# Shaping a nanobody interface against trigger factor

The target is trigger factor from Rhodobacterales, possibly a single domain of it: MRVLTDFEGAWQFEREITHADGTVARARGMAQFTPDNDGLAYRETGEIDVNGQVLTFERAYQWQADLSVHFDDGRYFHAVPPNGGQATHFCDPDTYVVTYDFVGWPTWIAKWAVSGPKKDYVMQTRYSPVSA

The starting binder is a 116-residue nanobody: EVQLVESGGGQVETGGSLRLSCQASGSEGNPILSAWFRQRPGKEREFVATIDDNKWNKTYGSSVKGRFTISRDNAKSTVYLQMNSLKPEDTAVYYCYAIPFFFASWGQGTQVTVSS

Here is the predicted structure of the unmutated complex.
Amino acid sequence: MRVLTDFEGAWQFEREITHADGTVARARGMAQFTPDNDGLAYRETGEIDVNGQVLTFERAYQWQADLSVHFDDGRYFHAVPPNGGQATHFCDPDTYVVTYDFVGWPTWIAKWAVSGPKKDYVMQTRYSPVSA
Amino acid sequence: EVQLVESGGGQVETGGSLRLSCQASGSEGNPILSAWFRQRPGKEREFVATIDDNKWNKTYGSSVKGRFTISRDNAKSTVYLQMNSLKPEDTAVYYCYAIPFFFASWGQGTQVTVSS
């Protein structure tokens, strides 16, 4: 059973995205959870390889003590199941499903899939603690 | 679903100009990263231009540098590609690629045809 403080600190990640047309993009980078009020501020920076072109990106979220996740403007995104498993984010008409896998903790996986009228695509991110 | 919708394609003569738009629809706000790629007839999809969140980091493919300009309008959640001095070899389907939400997505593509 995960609690918010389990995530605090620095993580390296590897990400693979399979688009509906069969193309694959790969990303890697660093994520940090730092204390912010009663929660953790999540910030990731990384590079994504799209058709041989390396592009850079940053993203931010806010994780709360109840393991709810919010966008940086405060809107609710989803809640992380403490024991792993599925959560949803609805963006009409599609449902975005994430599966959290904590079995190999402190390595953990978040896998997103789209469920809706168009063909699904999948994004899987594997997080590992920053090691020496 | 957050969707990337391209528009502004069409036919134009050599030396002409077109402006492509890529708009992220949905509740998530502005794209974190936006790029344009194109697929010329019989070729693989190739990089055209990219702009990151801070608007100062723009990169162009060598075949379009000096002729194409990428820009963004955050109020409209839209990324633009201004294409000037168009040549027949610019004929392609132009695709938007962006992180408009929490994961990256391709748009559907818009056809640009440059006649001699």

Numbering runs sequentially along each chain, not by an antibody scheme, and residues belong to the binder unless marked as the target's. All structures and outcomes here are computed predictions, and none comes from an experiment.

The site lies mostly on β-strands. In CDR3, F101 meets target F71, F102 rests against target F77, Y96, W112 and M123, and F103 covers target Y96, V114 and Y121. In CDR1, I32 and L33 lie along the target strand from L55 to R59, while E28 forms a salt bridge with target R75. Framework aromatics cover target V50 and Q53. Each round modifies the running best, initially this design.

## CDR3 and its CDR1 neighbours

Round 1 tries L33W/Y97Q/F101E/F103I, and predicted affinity falls sharply. The substitutions replace rings that touched target H19, F71 and Y121, and enlarge the residue on target L55. Lost aromatic packing is a plausible cause, but the variant has no reliable pose to inspect.

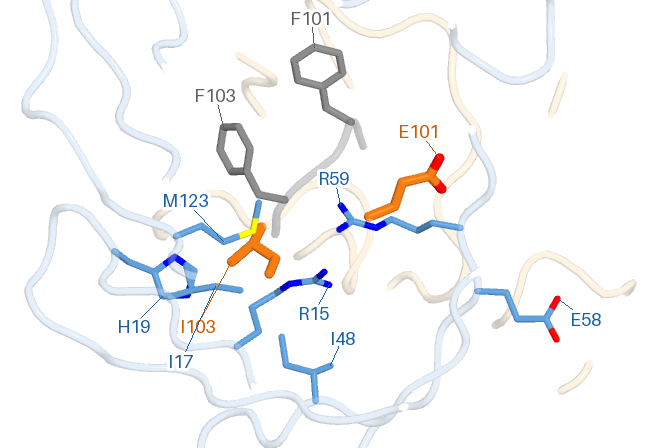
F103I and F101E are overlaid on the earlier pose near target I17, R59 and M123, with old side chains gray, new ones orange and target residues blue. These views use one predicted model apiece and draw its polar contacts as dashes; some don't hold up in repeat predictions, and the text doesn't count them.

In round 2, I32L/F103Y is predicted to weaken binding greatly. I32 lay against target F57, E58 and R59, and F103 against a largely nonpolar patch. Moving a branch and adding a hydroxyl look conservative, yet the complex can no longer be modelled with confidence.

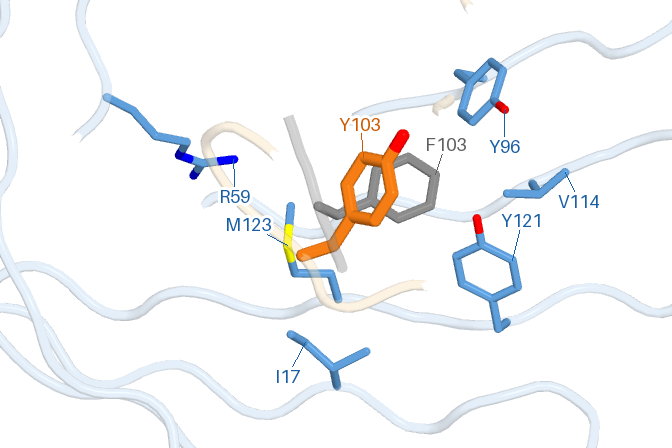
F103Y is laid onto the earlier pose beside target Y96, V114 and Y121.

Round 3 brings L33F/Y97T, with a strongly negative predicted effect. Y97 hydrogen-bonded to target H19 and touched target I48 and V50. Threonine probably lacks that reach, and phenylalanine may crowd target L55, though the new placement is uncertain.

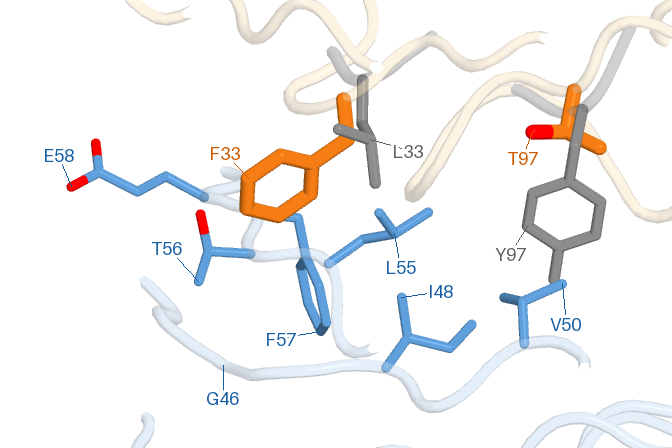
L33F and Y97T appear on the earlier pose with target I48, V50 and L55.

With I99L/F102R in round 4, predicted affinity is lower. The binder adopts a different pose, with residue 99 moving from target F57 to target I48. R102 leaves the aromatic cluster for a salt bridge with target D120 and hydrogen bonds to the target backbone, suggesting that the cluster accommodates a charge poorly.

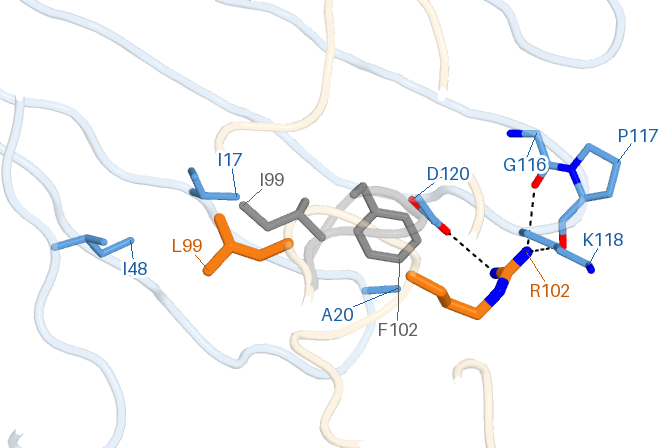
F102R and I99L are shown near target A20, I48 and D120, with the old binder laid onto the new pose.

Round 5, S27W/Y97L/F102M/S105M, is far inferior by the score. The serines only grazed the target, whereas Y97 and F102 were well engaged. Losing those rings may matter most, but no dependable pose emerges to confirm it.

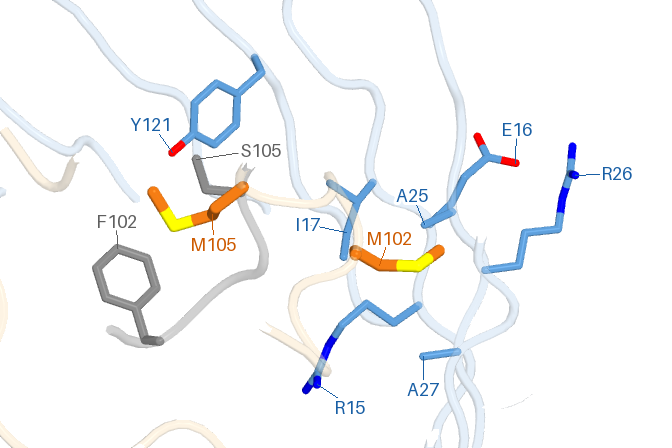
F102M and S105M are overlaid on the earlier pose near target R15, I17 and Y121.

Predicted affinity falls steeply with L33F/F102L in round 6. Leucine keeps position 102 hydrophobic but lacks the flat face that met target W112 and its neighbours. With the contact at target L55 also altered and the pose unresolved, neither substitution can be singled out.

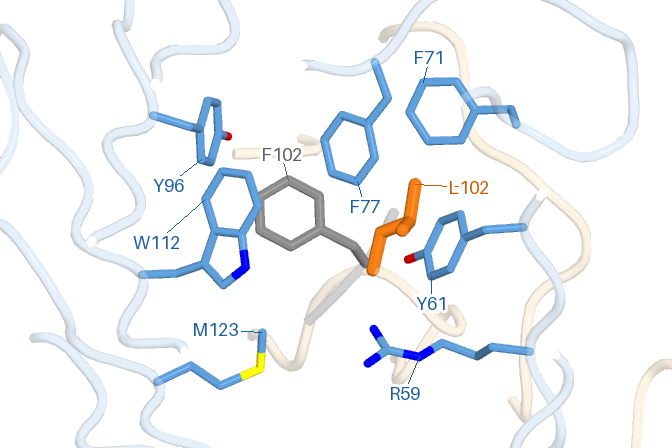
F102L sits on the earlier pose among target F77, Y96, W112 and M123.

Round 7 introduces D52T/P100E/F102G/F103D, and predicted affinity rises. The pose shifts, and F101 takes over the packing on target F77 and W112 that F102 supplied. G102 hydrogen-bonds through its backbone to target Y121, D103 rests against that same ring, and E100, replacing an unengaged proline, forms a salt bridge with target K119.

In CDR2, residue 52 goes from brushing target T56 to packing against target E58, to which N57 now hydrogen-bonds. The bonds from E1 to target D94 and from Y97 to target H19 disappear. The gain seems to reflect the whole rearrangement, and all four substitutions enter the running best.

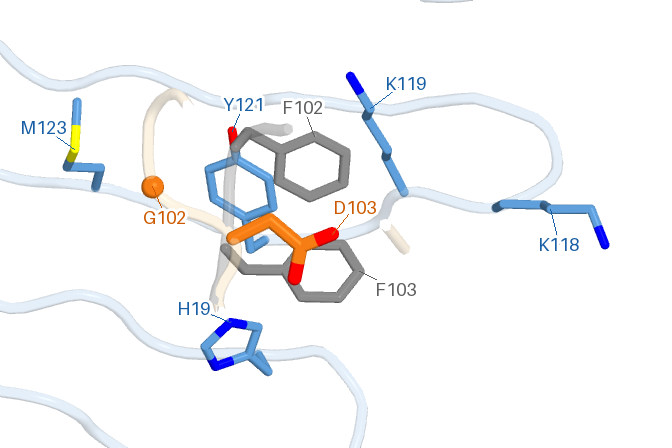
F102G and F103D are shown near target K119 and Y121, with the old binder laid onto the new pose.

## Around target E58 and Y121

For A35L/T52L/N57Q/D103E in round 8, the predicted effect is strongly negative. Every side chain grows: A35 skimmed target L55, T52 and N57 met target E58, and D103 met target Y121. Crowding is possible, but there is no trustworthy pose to show it.

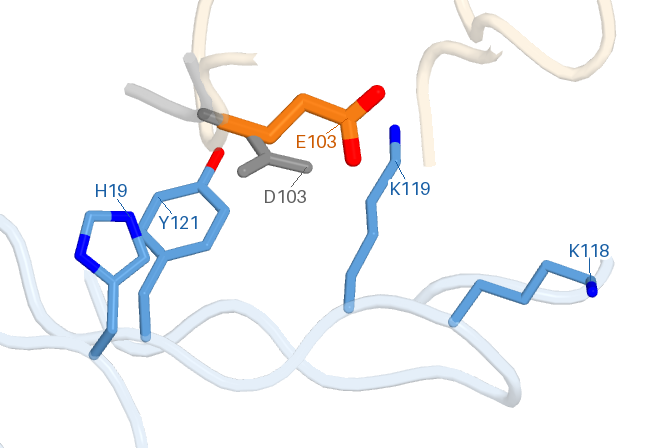
D103E is placed on the earlier pose beside target H19, K119 and Y121.

Round 9 tests G26E/G102M, and predicted affinity is much lower. E26 gains a salt bridge with target K118, where glycine only grazed target K119. M102 touches target M123 but loses the backbone bond to target Y121, a trade that may be unfavorable.

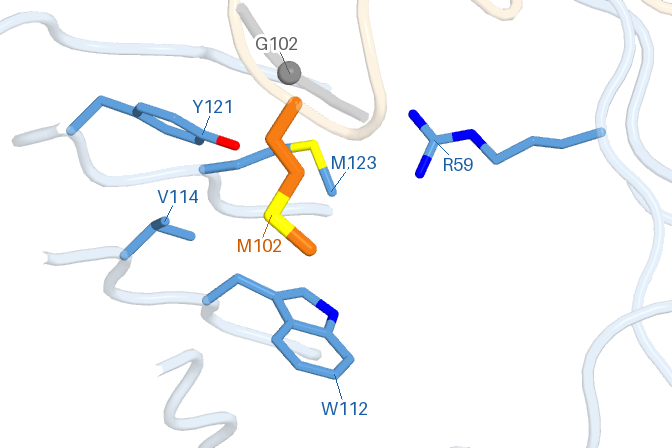
G102M is shown with target W112, Y121 and M123.

In round 10, N30Y/G102V proves far inferior by the score. Residue 30 makes no stable contact before or after. V102 keeps the bond to target Y121 and reaches target Y96, W112 and M123, while F101 loses target V114 and M123. In this pose, a side chain at 102 may compete with F101 for space.

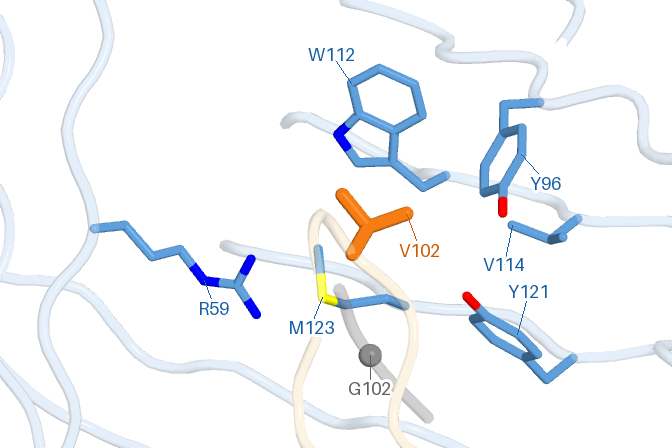
G102V is shown among target Y96, W112, Y121 and M123.

Round 11, N57S/I99L, is predicted to strengthen binding. S57 gives up the hydrogen bond to target E58, L99 touches target I48 more lightly than isoleucine did, and F37 gains contact with target N51. These contacts do not readily explain the gain. Both substitutions join the running best, including the I99L that accompanied a decline in round 4.

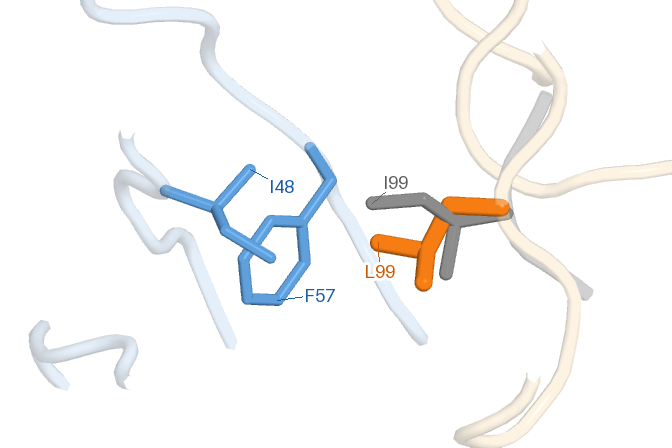
I99L is shown beside target I48 and F57.

## The strand around target F57 and the aromatic cluster

With N30F/I32S in round 12, predicted affinity falls sharply. Previously unengaged, position 30 now reaches target F71 and Y96. S32 keeps contact with target F57 and adds a backbone-to-backbone hydrogen bond with target E58. However, F101 loses its backbone bond to target R59, so the new ring may disturb the seating of CDR3.

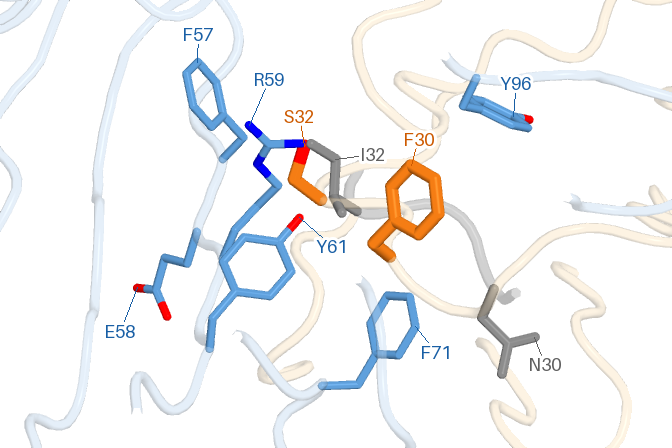
I32S and N30F are shown with target F57, E58, F71 and Y96.

Round 13 makes I32Q/Y97I/F101Y/G102M, and the predicted effect is strongly negative. Residues that met target F57 and V50 are replaced, the ring in the aromatic cluster gains a hydroxyl, and position 102 again gains a side chain. Without a credible pose, their contributions remain unclear.

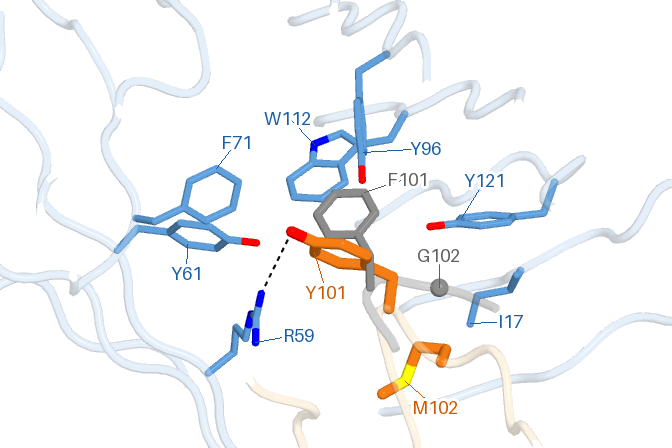
F101Y and G102M appear with target Y96, W112 and Y121.

D53R/N54F, in round 14, is predicted to weaken binding greatly. R53 forms a salt bridge with target D72, where aspartate had no lasting partner. F54 exchanges a hydrogen bond to target E58 for packing along target E58, R59, A60 and D72. The contacts look reasonable and leave the decline unexplained.

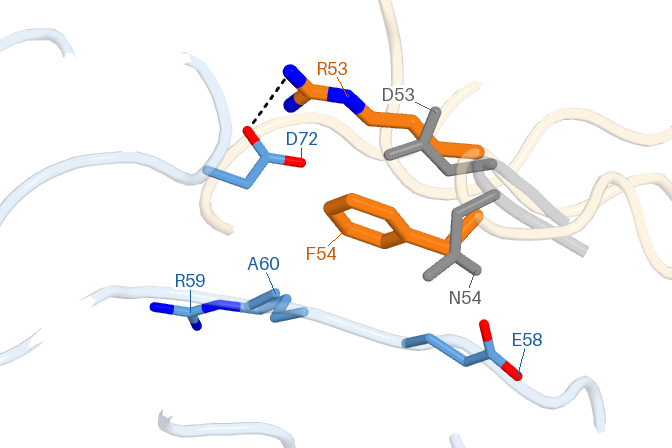
N54F and D53R are shown beside target E58, R59, A60 and D72.

Round 15 tries L33I/F101L, and predicted affinity is far lower. I33 extends its contact from target L55 to target T56 and F57. L101 retains target Y96 and M123 but loses target F77, W112 and V114, suggesting that leucine cannot span the cluster as phenylalanine does.

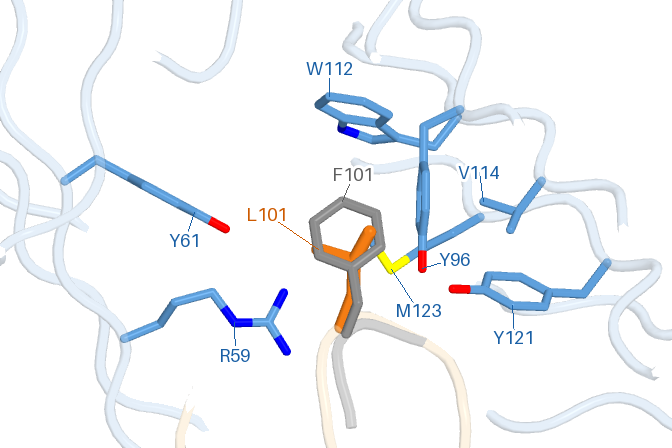
F101L is shown among target Y96, W112, V114 and M123.

In round 16, G26M/A35S/Y97N/D103R is greatly inferior by the score. Y97 touched target V50, while D103 hydrogen-bonded to target H19 and leaned on target Y121. Reversing its charge near target K119 could cause repulsion, although the variant cannot be placed reliably.

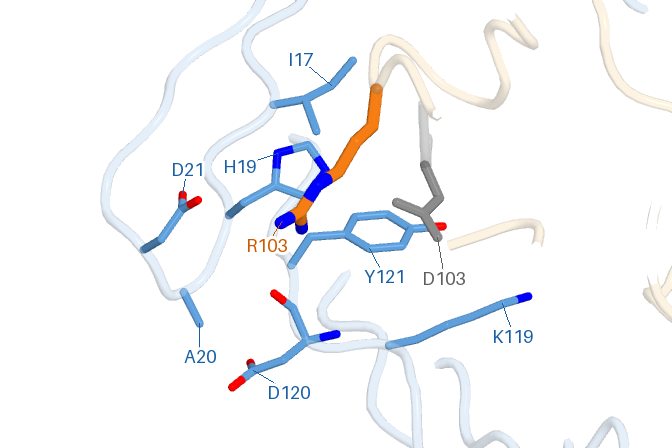
D103R is overlaid on the earlier pose near target H19, K119 and Y121.

Round 17 combines I32S/N54F, and predicted affinity rises. S32 keeps the contact with target F57 and adds hydrogen bonds to the backbone of target E58. Where asparagine hydrogen-bonded to target E58, F54 does so through its backbone and also spreads over target R43, R59 and A60. E28 gains contact with target F71, while E100 loses its salt bridge and F101 its bond to target R59.

Both substitutions are kept. Each appeared with another partner in round 12 or 14, so either N30F and D53R caused those declines or S32 and F54 depend on each other.

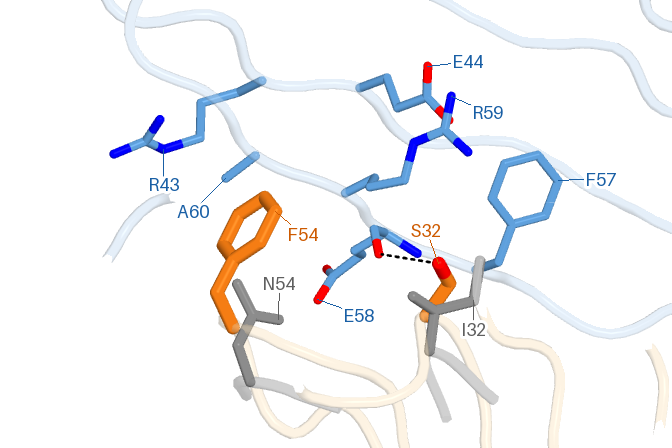
N54F and I32S are shown with target R43, F57, E58, R59 and A60.

## The whole interface

The best design overall comes from round 17 and carries I32S/D52T/N54F/N57S/I99L/P100E/F102G/F103D. Its predicted affinity is far higher than that of the starting design, and its interface is modelled with confidence.

Its sequence is: EVQLVESGGGQVETGGSLRLSCQASGSEGNPSLSAWFRQRPGKEREFVATITDFKWSKTYGSSVKGRFTISRDNAKSTVYLQMNSLKPEDTAVYYCYALEFGDASWGQGTQVTVSS

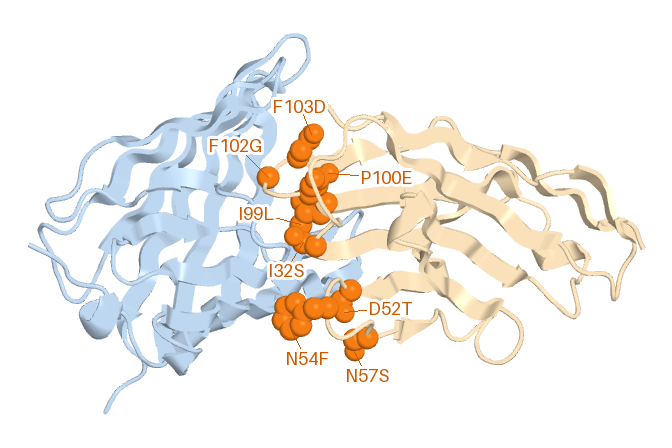
The final complex shows the target in pale blue and the binder in pale orange, with side chains that differ from the start as orange spheres.

The predictions favor a phenylalanine at 101 spanning the target's aromatic cluster around F77, Y96 and W112. Beside it, they favor glycine at 102, bonded through its backbone to target Y121, and aspartate at 103, paired with target K119. Around target E58, they favor small hydrogen-bonding residues at 32 and 52 together with phenylalanine at 54. Leucines at 33 and 99, Y97 and the framework aromatics cover the target surface from I48 to F57, while E28 pairs with target R75.

The predictions disfavor a side chain at 102 in this pose, an aromatic residue at 30, and replacement of L33, Y97 or F101. Because substitutions always come in groups, these preferences are inferences about combinations. A new salt bridge or extra packing does not by itself ensure higher predicted affinity.